# A nanobody against an S-layer domain protein

The surface this nanobody covered was made of strands, a short loop and a neighbouring helical stretch, with exposed backbone and small nonpolar side chains lying among charged ones. It belonged to an S-layer protein C-terminal domain-containing protein from the bacterial candidate phyla.

Target sequence: MSRYFDLHTTVLIVVGHGILPEEEDRPIAYDLKREVNRRGGTSEGHTAVVVTDVWLLNNELGEFFPAIAIGGPGVNALTAQMYEELDIAYSRDQRVFVQVGTDSKRAALWGMDQTTTREAVDVFVKDGLLERFLELVWRRA

Starting nanobody: QVQLVESGGALVQPGGSLRLSCAASGFSVRFYDMRWYRQAPGKEREWVAGMKSLGGSTSYEDSVKGRFTISRDDARNTVYLQMNSLKPEDTAVYYCNVERAEDYWGQGTQVTVSS

Predicted starting complex, target first:
């Protein structure tokens, strides 16, 4: 239980470090964690863990974990590293972005404020993009 | 804003071929299940073909199998329906569809197969 981060079963949900993302994005990350956990099998160890961008980028194994960044490149360092390379699956008015890697097990969900970031997460869940992501991570056929 | 715009409908003779296009905006067709439906006069709209997201499988209504092919061009964000060996019963308005939390439809494009 205690050592716990299995690269094949754990999805990291990554929020920016700092006052703004702690207040605005972390609550959204816990909502997404609940959605990931609902889709996982407990006996298979399928789970999500909310971490900061700083923790992930300073962890030697961080690059190997499946990760979903919440928050834009101005507040989330993982998003800043990825957003130019990730495909845009959905966008609205240059204010809402849902970005998903096809091979990298990475996603970035963000908008211009808390409301648009929540919209990005809602789209990711409601449009079935979360299921597609988890199929890649958990290798469901 | 999600939009679907169909084009390519025409009058063709039986046995002919036609390619329909569906240009999409507001989302990337690569990441969504895309479908074609058709509606003949006085009939209900019926499913014709589908393509699963991310290079997933294609599927077809039985009467069009082997004659119709759904495909997509990710760079142009466009889905196609190649229709071969056309028959008079293929006459209909053809609609492009994307399944998100709710269904989105294009305006339709008329295909008429007649001598």
């Amino acid at each position: 239980m205690s050592r716990y981060f299995d690269l094949h079963t754990t999805v990291l949900i990554v929020v920016g470090h700092g006052i703004l993302p702690e207040e605005e994005d972390r609550p959204i990350a816990y909502d997404l964690k609940r959605e990931v956990n609902r889709r996982g099998g407990t006996s298979e160890g399928h789970t999500a863990v909310v971490v900061t961008d700083v923790w992930l980028l300073n962890n030697e194994l961080g690059e190997f974990f499946p990760a979903i960044a919440i928050g834009g490149p101005g507040v989330n360092a993982l998003t800043a590293q990825m957003y130019e390379e990730l495909d845009i699956a959905y966008s609205r008015d240059q204010r809402v972005f849902v970005q998903v890697g096809t091979d990298s097990k990475r996603a970035a969900l963000w908008g211009m404020d808390q409301t648009t970031t929540r919209e990005a997460v809602d789209v990711f869940v409601k449009d079935g993009l979360l299921e597609r992501f988890l199929e890649l991570v958990w290798r469901r056929a | 804003q999600v939009q679907l715009v169909e084009s390519g409908g025409a009058l063709v003779q039986p046995g002919g071929s036609l390619r329909l296009s569906c240009a999409a905006s507001g989302f990337s067709v690569r990441f969504y299940d895309m479908r074609w439906y058709r509606q003949a006069p006085g009939k209900e709209r019926e499913w014709v073909a589908g393509m699963k997201s991310l290079g997933g499988s294609t599927s077809y209504e039985d009467s069009v199998k082997g004659r119709f092919t759904i495909s997509r061009d990710d760079a142009r964000n466009t889905v196609y329906l190649q229709m071969n060996s056309l028959k008079p019963e293929d006459t209909a308005v053809y609609y492009c569809n994307v399944e998100r939390a709710e269904d989105y439809w294009g305006q339709g494009t008329q295909v008429t197969v007649s001598s």

Every structure here was computed, and so was every verdict on whether a mutation helped or hurt binding; nothing was measured. Residues are numbered sequentially along each chain, without an antibody numbering scheme.

In the starting model, the binder's CDR1 loop lay along the target strand running from Asp87 to Arg92. CDR2 faced the target's Arg132, while Tyr32 of CDR1 and Arg100 of CDR3 met on the target's Asp127. This design was the first running best.

## The three loops and their partners

Trial 1 combined Arg30Leu, Tyr32Phe and Glu99Ile, and came out far behind in the prediction. The binder's Arg30 had formed a salt bridge with the target's Asp87, Tyr32 had hydrogen-bonded to Asp127, and Glu99 had no steady partner. The variant could not be placed reliably. Losing polar links to both aspartates may have been too much, but no single mutation could be blamed.

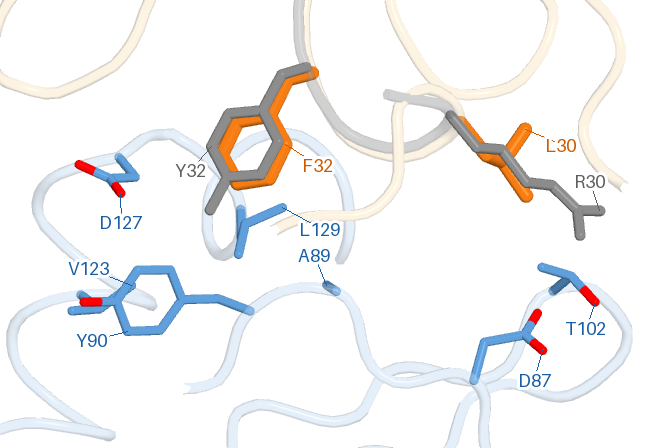
Tyr32Phe and Arg30Leu near the target's Asp87, Thr102 and Asp127, with old side chains gray, new ones orange and target residues blue. These views use one predicted model apiece and draw its polar contacts as dashes; a bond that most other predictions lack is treated as absent in the text.

With Ser53Ala and Ala101Tyr, trial 2 fell behind the running best. The binder's Ser53 had hydrogen-bonded to the target's Arg132, whereas alanine merely rested against it. Tyr101 reached the target's Lys126, which alanine had only grazed, yet the pair was still a net loss.

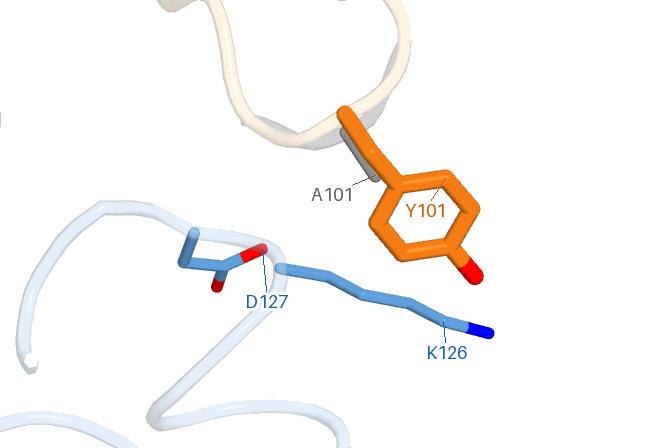
Ala101Tyr beside the target's Lys126 and Asp127.

Phe31Met and Leu54Tyr put trial 3 far behind. The binder's Phe31 had sat against the target's Asp87, Ala89, Val100 and Thr102, while Leu54 brushed Thr102 and Arg132. No trustworthy complex emerged. Perhaps flexible methionine filled the site less well than a flat ring, or tyrosine was too bulky at 54.

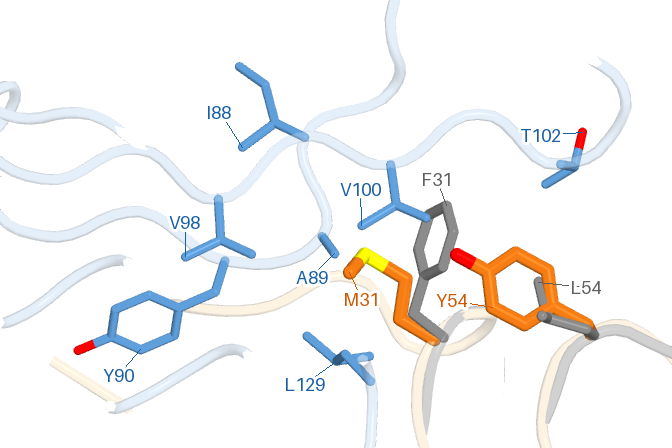
Phe31Met and Leu54Tyr laid onto the earlier pose, near the target's Ala89, Val100 and Thr102.

Trial 4, Lys52Glu with Arg100Tyr, also trailed by a wide margin. The binder's Lys52 had been close to the like-charged Arg132, so glutamate looked reasonable on paper. But Arg100 had lain against the target's Tyr90 and formed a salt bridge with Asp127, which tyrosine cannot do. With the variant's position uncertain, any benefit at 52 stayed hidden.

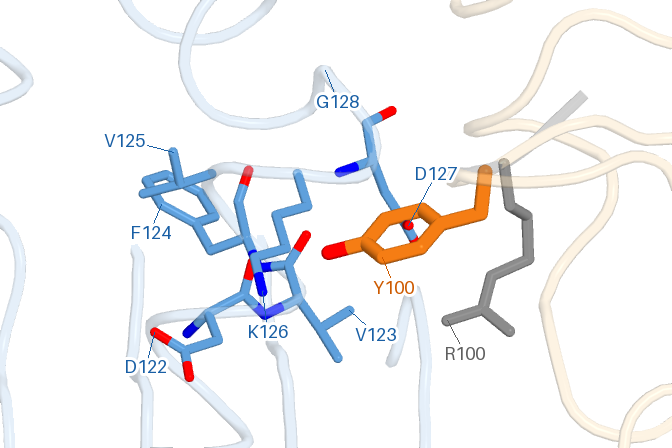
Arg100Tyr laid onto the earlier pose, near the target's Val123, Lys126 and Asp127.

## CDR1 along the target strand

Trial 5 brought in Gly26Ser, Ser28Phe and Phe31Lys, and the prediction placed it far behind. The binder's Gly26 had skimmed the target's Tyr90 and Ser91. Ser28 had hydrogen-bonded to the backbone of Ile88 and paired its own backbone with Ala89. The variant found no convincing placement, possibly because a ring crowded the strand or because lysine brought charge to a largely nonpolar patch.

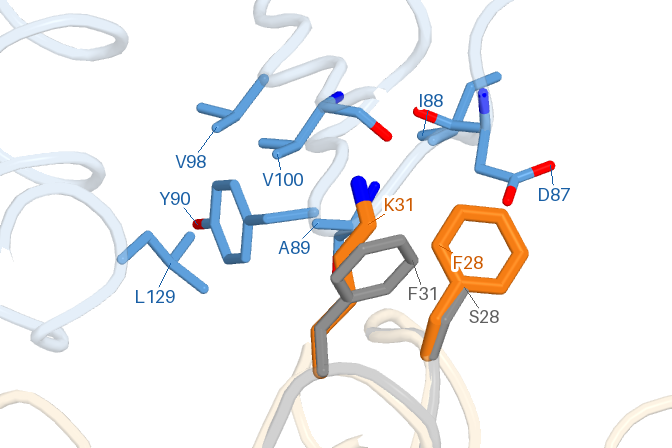
Phe31Lys and Ser28Phe laid onto the earlier pose, near the target's Ile88, Ala89 and Val100.

Gly26Trp, Ser28Phe and Phe31Ile, in trial 6, likewise came out far behind, with no dependable model of the complex. Position 31 stayed hydrophobic this time, but lost its ring, and large aromatics replaced small residues beside the target strand. I would infer that greasiness alone was not enough, and that shape mattered here.

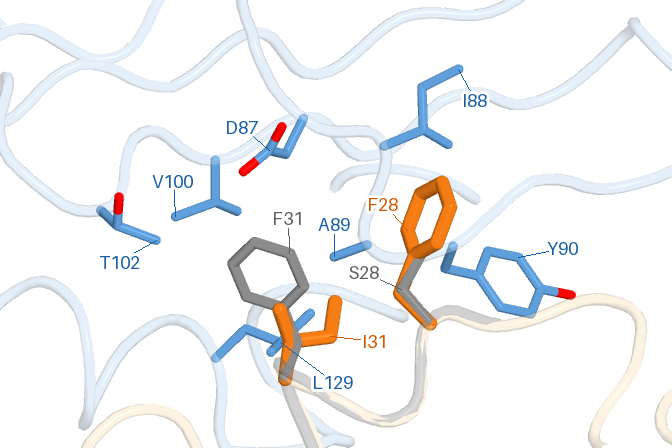
Phe31Ile and Ser28Phe laid onto the earlier pose, by the target's Asp87, Ala89 and Val100.

In trial 7, Ser28Tyr and Arg100Asp left the design well behind. Again the binder could not be positioned with confidence. Besides adding bulk beside the target's Ala89, the pair put a negative charge where arginine had met Asp127, plausibly turning attraction into repulsion.

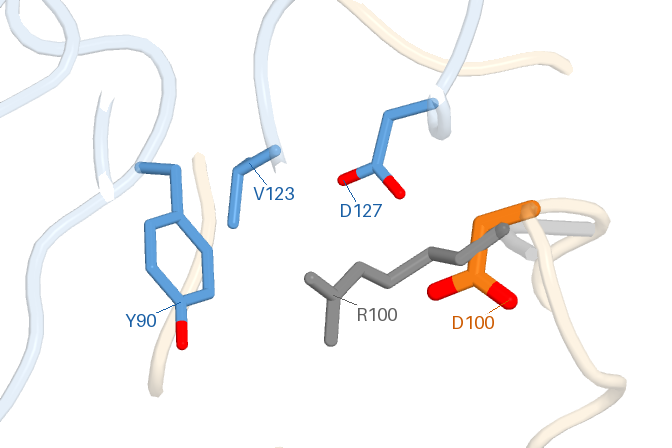
Arg100Asp laid onto the earlier pose, facing the target's Tyr90, Val123 and Asp127.

## Between Asp87, Arg132 and the helical stretch

Trial 8 made Phe31Tyr, Ser53Ala and Gly55Asp, and came out ahead in the prediction. The binder's Tyr31 kept a ring against the target's Asp87, Ala89 and Val100, added a hydrogen bond to Asp87, and touched Arg132 in place of Thr102. Ala53 hydrogen-bonded to Arg132 through its backbone, and Asp55, like the glycine before it, had no steady contact.

Tyrosine's hydroxyl is an attractive explanation, since it suits a nonpolar patch with an acidic rim, but it was not tested alone. All three mutations passed into the new running best.

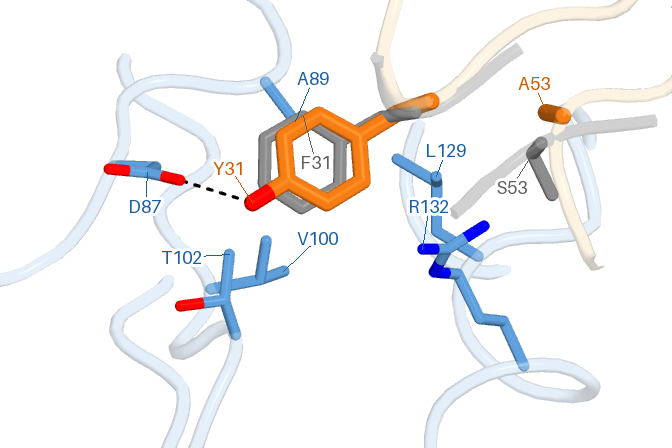
Phe31Tyr and Ser53Ala with the target's Asp87, Ala89, Val100 and Arg132.

Arg100Met and Ala101Tyr sent trial 9 far behind that design, without a reliable placement. The binder's Ala101 had scarcely reached the target's Asp127, so there was little contact to lose there. Methionine kept much of arginine's length but none of its charge, making the missing salt bridge to Asp127 a likely suspect.

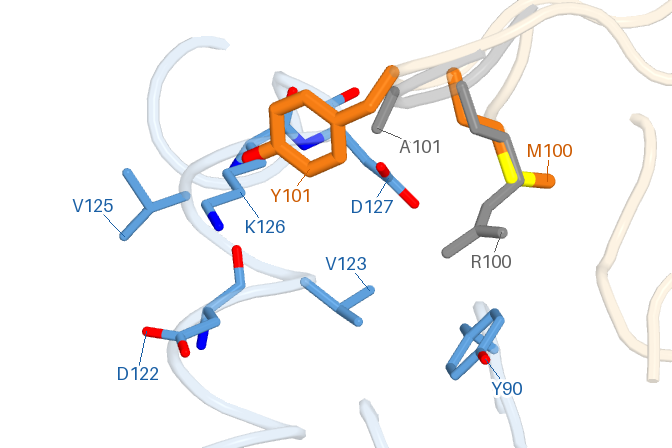
Arg100Met and Ala101Tyr laid onto the earlier pose, near the target's Tyr90, Lys126 and Asp127.

Trial 10 paired Arg30Leu with Ala101Tyr and moved ahead. The binder's Leu30 gave up the salt bridge to the target's Asp87 but stayed against Thr102. Tyr101 lay against Lys126, whose long carbon chain suits a ring, and its backbone hydrogen-bonded to Asp127. Elsewhere, the binder's Tyr31 gained contact with the target's Gly101 and a hydrogen bond to the backbone of Thr102, and Leu54 settled against Thr102.

Both mutations joined the running best. Each had already appeared in a design that fell behind, which shows how little a combined result says about any one member.

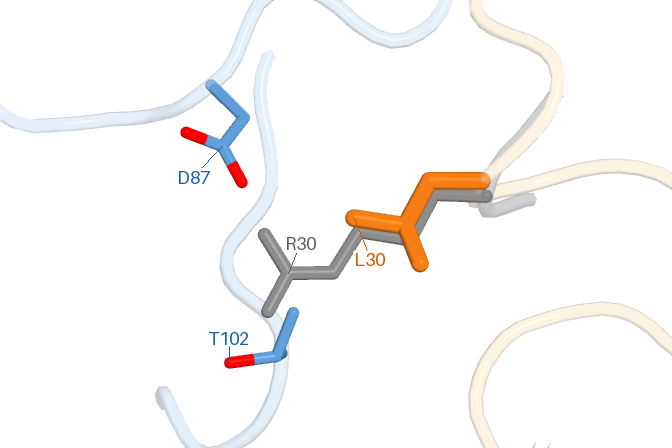
Arg30Leu beside the target's Asp87 and Thr102.

## Around Asp127

Tyr32Asn and Tyr101Asp, in trial 11, came out a long way behind. The binder's Tyr32 had both touched and hydrogen-bonded to the target's Asp127, and Tyr101 had covered Lys126. No credible arrangement was found for the variant. Asparagine may have been too short to reach, and aspartate, although opposite in charge to Lys126, would also have sat near Asp127.

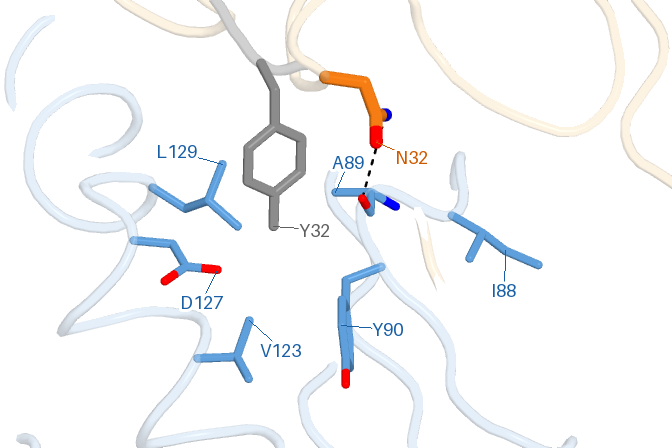
Tyr32Asn near the target's Tyr90, Val123 and Asp127.

Trial 12 tried Phe27Tyr with Arg100Lys, and the prediction put it far behind too. The binder's Phe27 had only brushed the target's Ala89 and Tyr90, and lysine preserved the charge facing Asp127. Even so, the complex could not be modelled confidently, and the earlier contacts did not reveal which conservative swap was responsible.

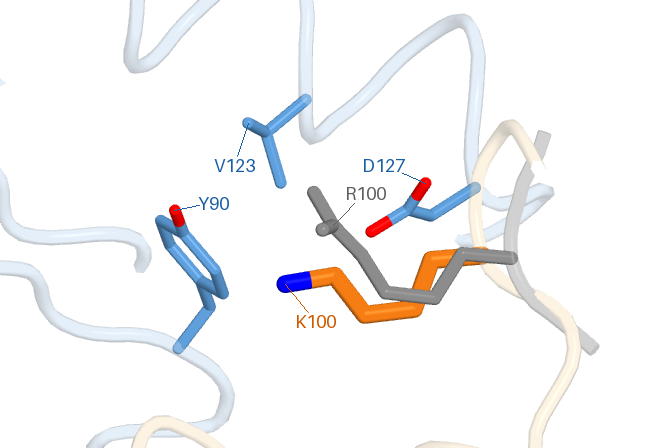
Arg100Lys laid onto the earlier pose, by the target's Tyr90, Val123 and Asp127.

Leu30Ile and Arg100Lys left trial 13 far behind as well. Here the binder's Lys100 retained the contact with the target's Tyr90 and the salt bridge to Asp127, while Ile30 nearly lost touch with Thr102. Those contacts hardly explained so large a drop. Arginine's broad, flat tip may have offered more than charge, or isoleucine's earlier branch may have fitted poorly.

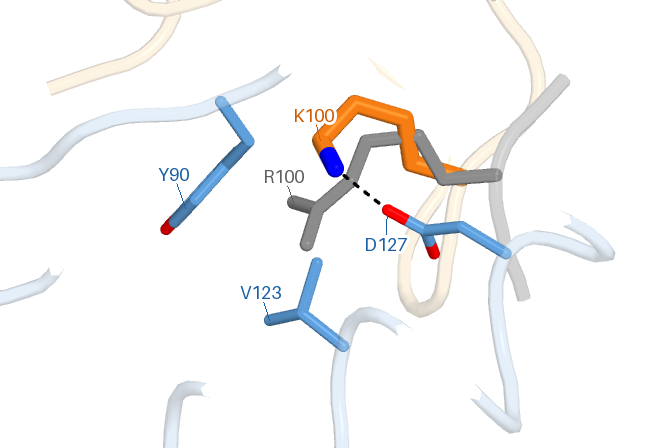
Arg100Lys with the target's Tyr90, Val123 and Asp127.

## The strand and the Thr102 loop

Trial 14, with Ser28Met and Leu54Tyr, finished far behind the running best. The binder's Met28 kept the backbone pairing with the target's Ala89 and added contact with Asp87 and Ile88. Tyr54, however, touched Arg132 without leucine's contact to Thr102, and Tyr31 lost its hold on the target's Gly101 and Thr102. The extra bulk seemed to have cost the fit against that loop.

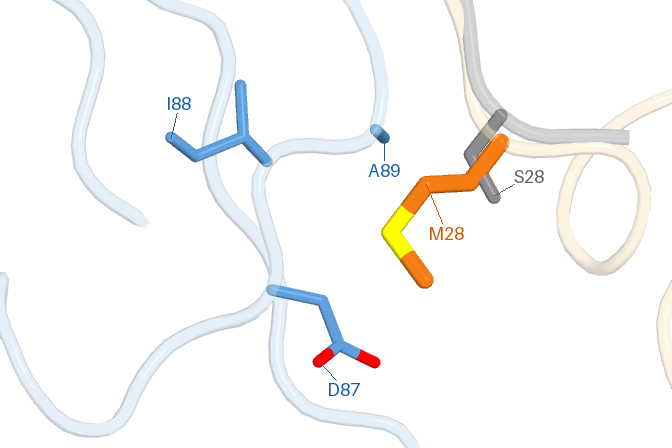
Ser28Met along the target's Asp87, Ile88 and Ala89.

Tyr31Arg, Tyr32His and Tyr101Arg dropped trial 15 far behind, with no settled placement. The binder's tyrosines had covered the target's Ala89 and Val100, Asp127, and Lys126, respectively. Arginine might pair with a nearby aspartate, but this surface also carried Lys126 and Arg132, and added charge apparently could not replace the rings and their hydrogen bonds.

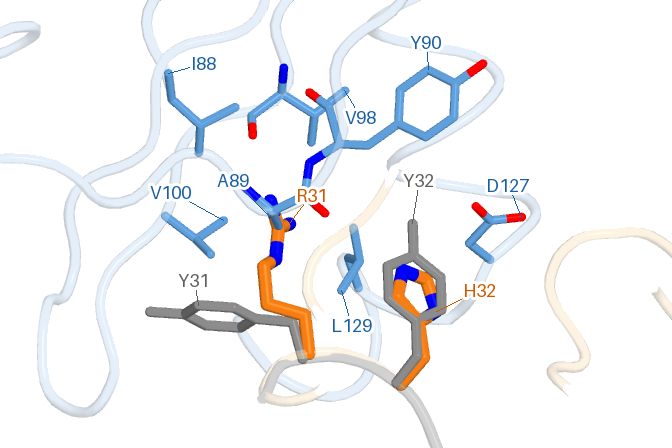
Tyr31Arg and Tyr32His laid onto the earlier pose, near the target's Ala89, Val100 and Asp127.

Trial 16 combined Ser28Asp, Tyr31Trp and Arg100Gln, and came out far behind in the prediction. The binder's position was again unresolved, so the reasons are inferences. Aspartate brought negative charge toward the target's Asp87, tryptophan lacked the hydroxyl with which Tyr31 had bonded there, and glutamine could not form a salt bridge with Asp127.

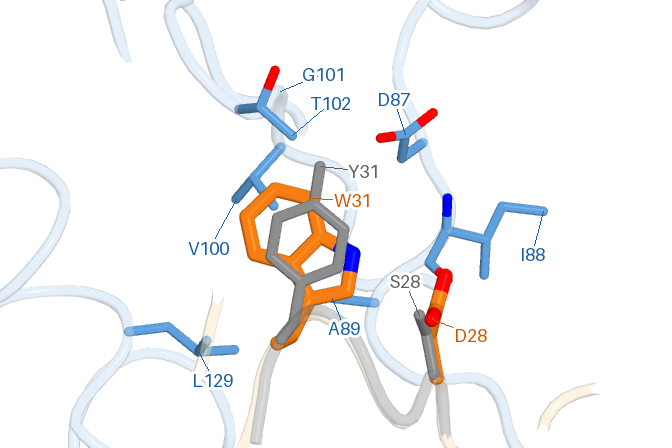
Tyr31Trp and Ser28Asp laid onto the earlier pose, near the target's Asp87, Ala89 and Thr102.

## What this surface asks of a binder

The best design overall came from trial 10 and carried Arg30Leu, Phe31Tyr, Ser53Ala, Gly55Asp and Ala101Tyr. It came out far ahead of the start in the prediction, although its modelled interface was only moderately confident.

Final nanobody: QVQLVESGGALVQPGGSLRLSCAASGFSVLYYDMRWYRQAPGKEREWVAGMKALDGSTSYEDSVKGRFTISRDDARNTVYLQMNSLKPEDTAVYYCNVERYEDYWGQGTQVTVSS

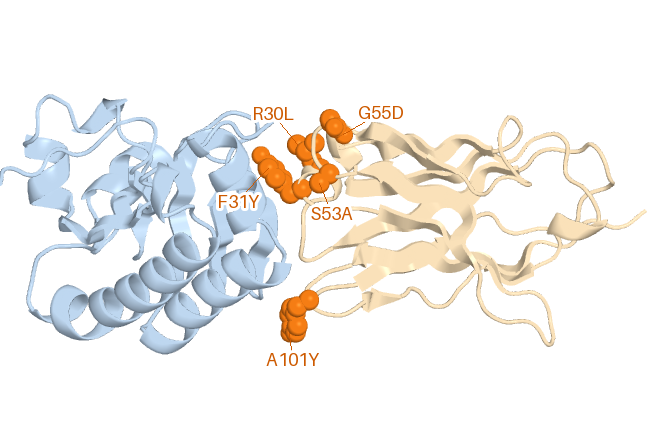
The whole final complex, with the target pale blue, the binder pale orange and the side chains that differ from the start as orange spheres.

The predictions favored small residues at binder positions 26 and 28, where the final backbone paired with the target's Ser91 and Ala89. At 31 they favored tyrosine, with its ring over Ala89 and Val100 and hydrogen bonds to Asp87 and the Thr102 backbone. Leucines at 30 and 54 flanked the target's Thr102, and the original salt bridge from position 30 was dispensable.

At the target's Asp127, the favored arrangement was the binder's Tyr32 as a hydrogen-bond partner and Arg100 as a salt-bridge partner that also lay against Tyr90. Beside them, Tyr101 covered the target's Lys126.

The predictions argued against bulk at 26, 28 or 54, against anything but phenylalanine or tyrosine among the residues tried at 31, and against replacing Tyr32 or Arg100, even conservatively. Because mutations always came in groups, these remain patterns across designs, with no position tested alone.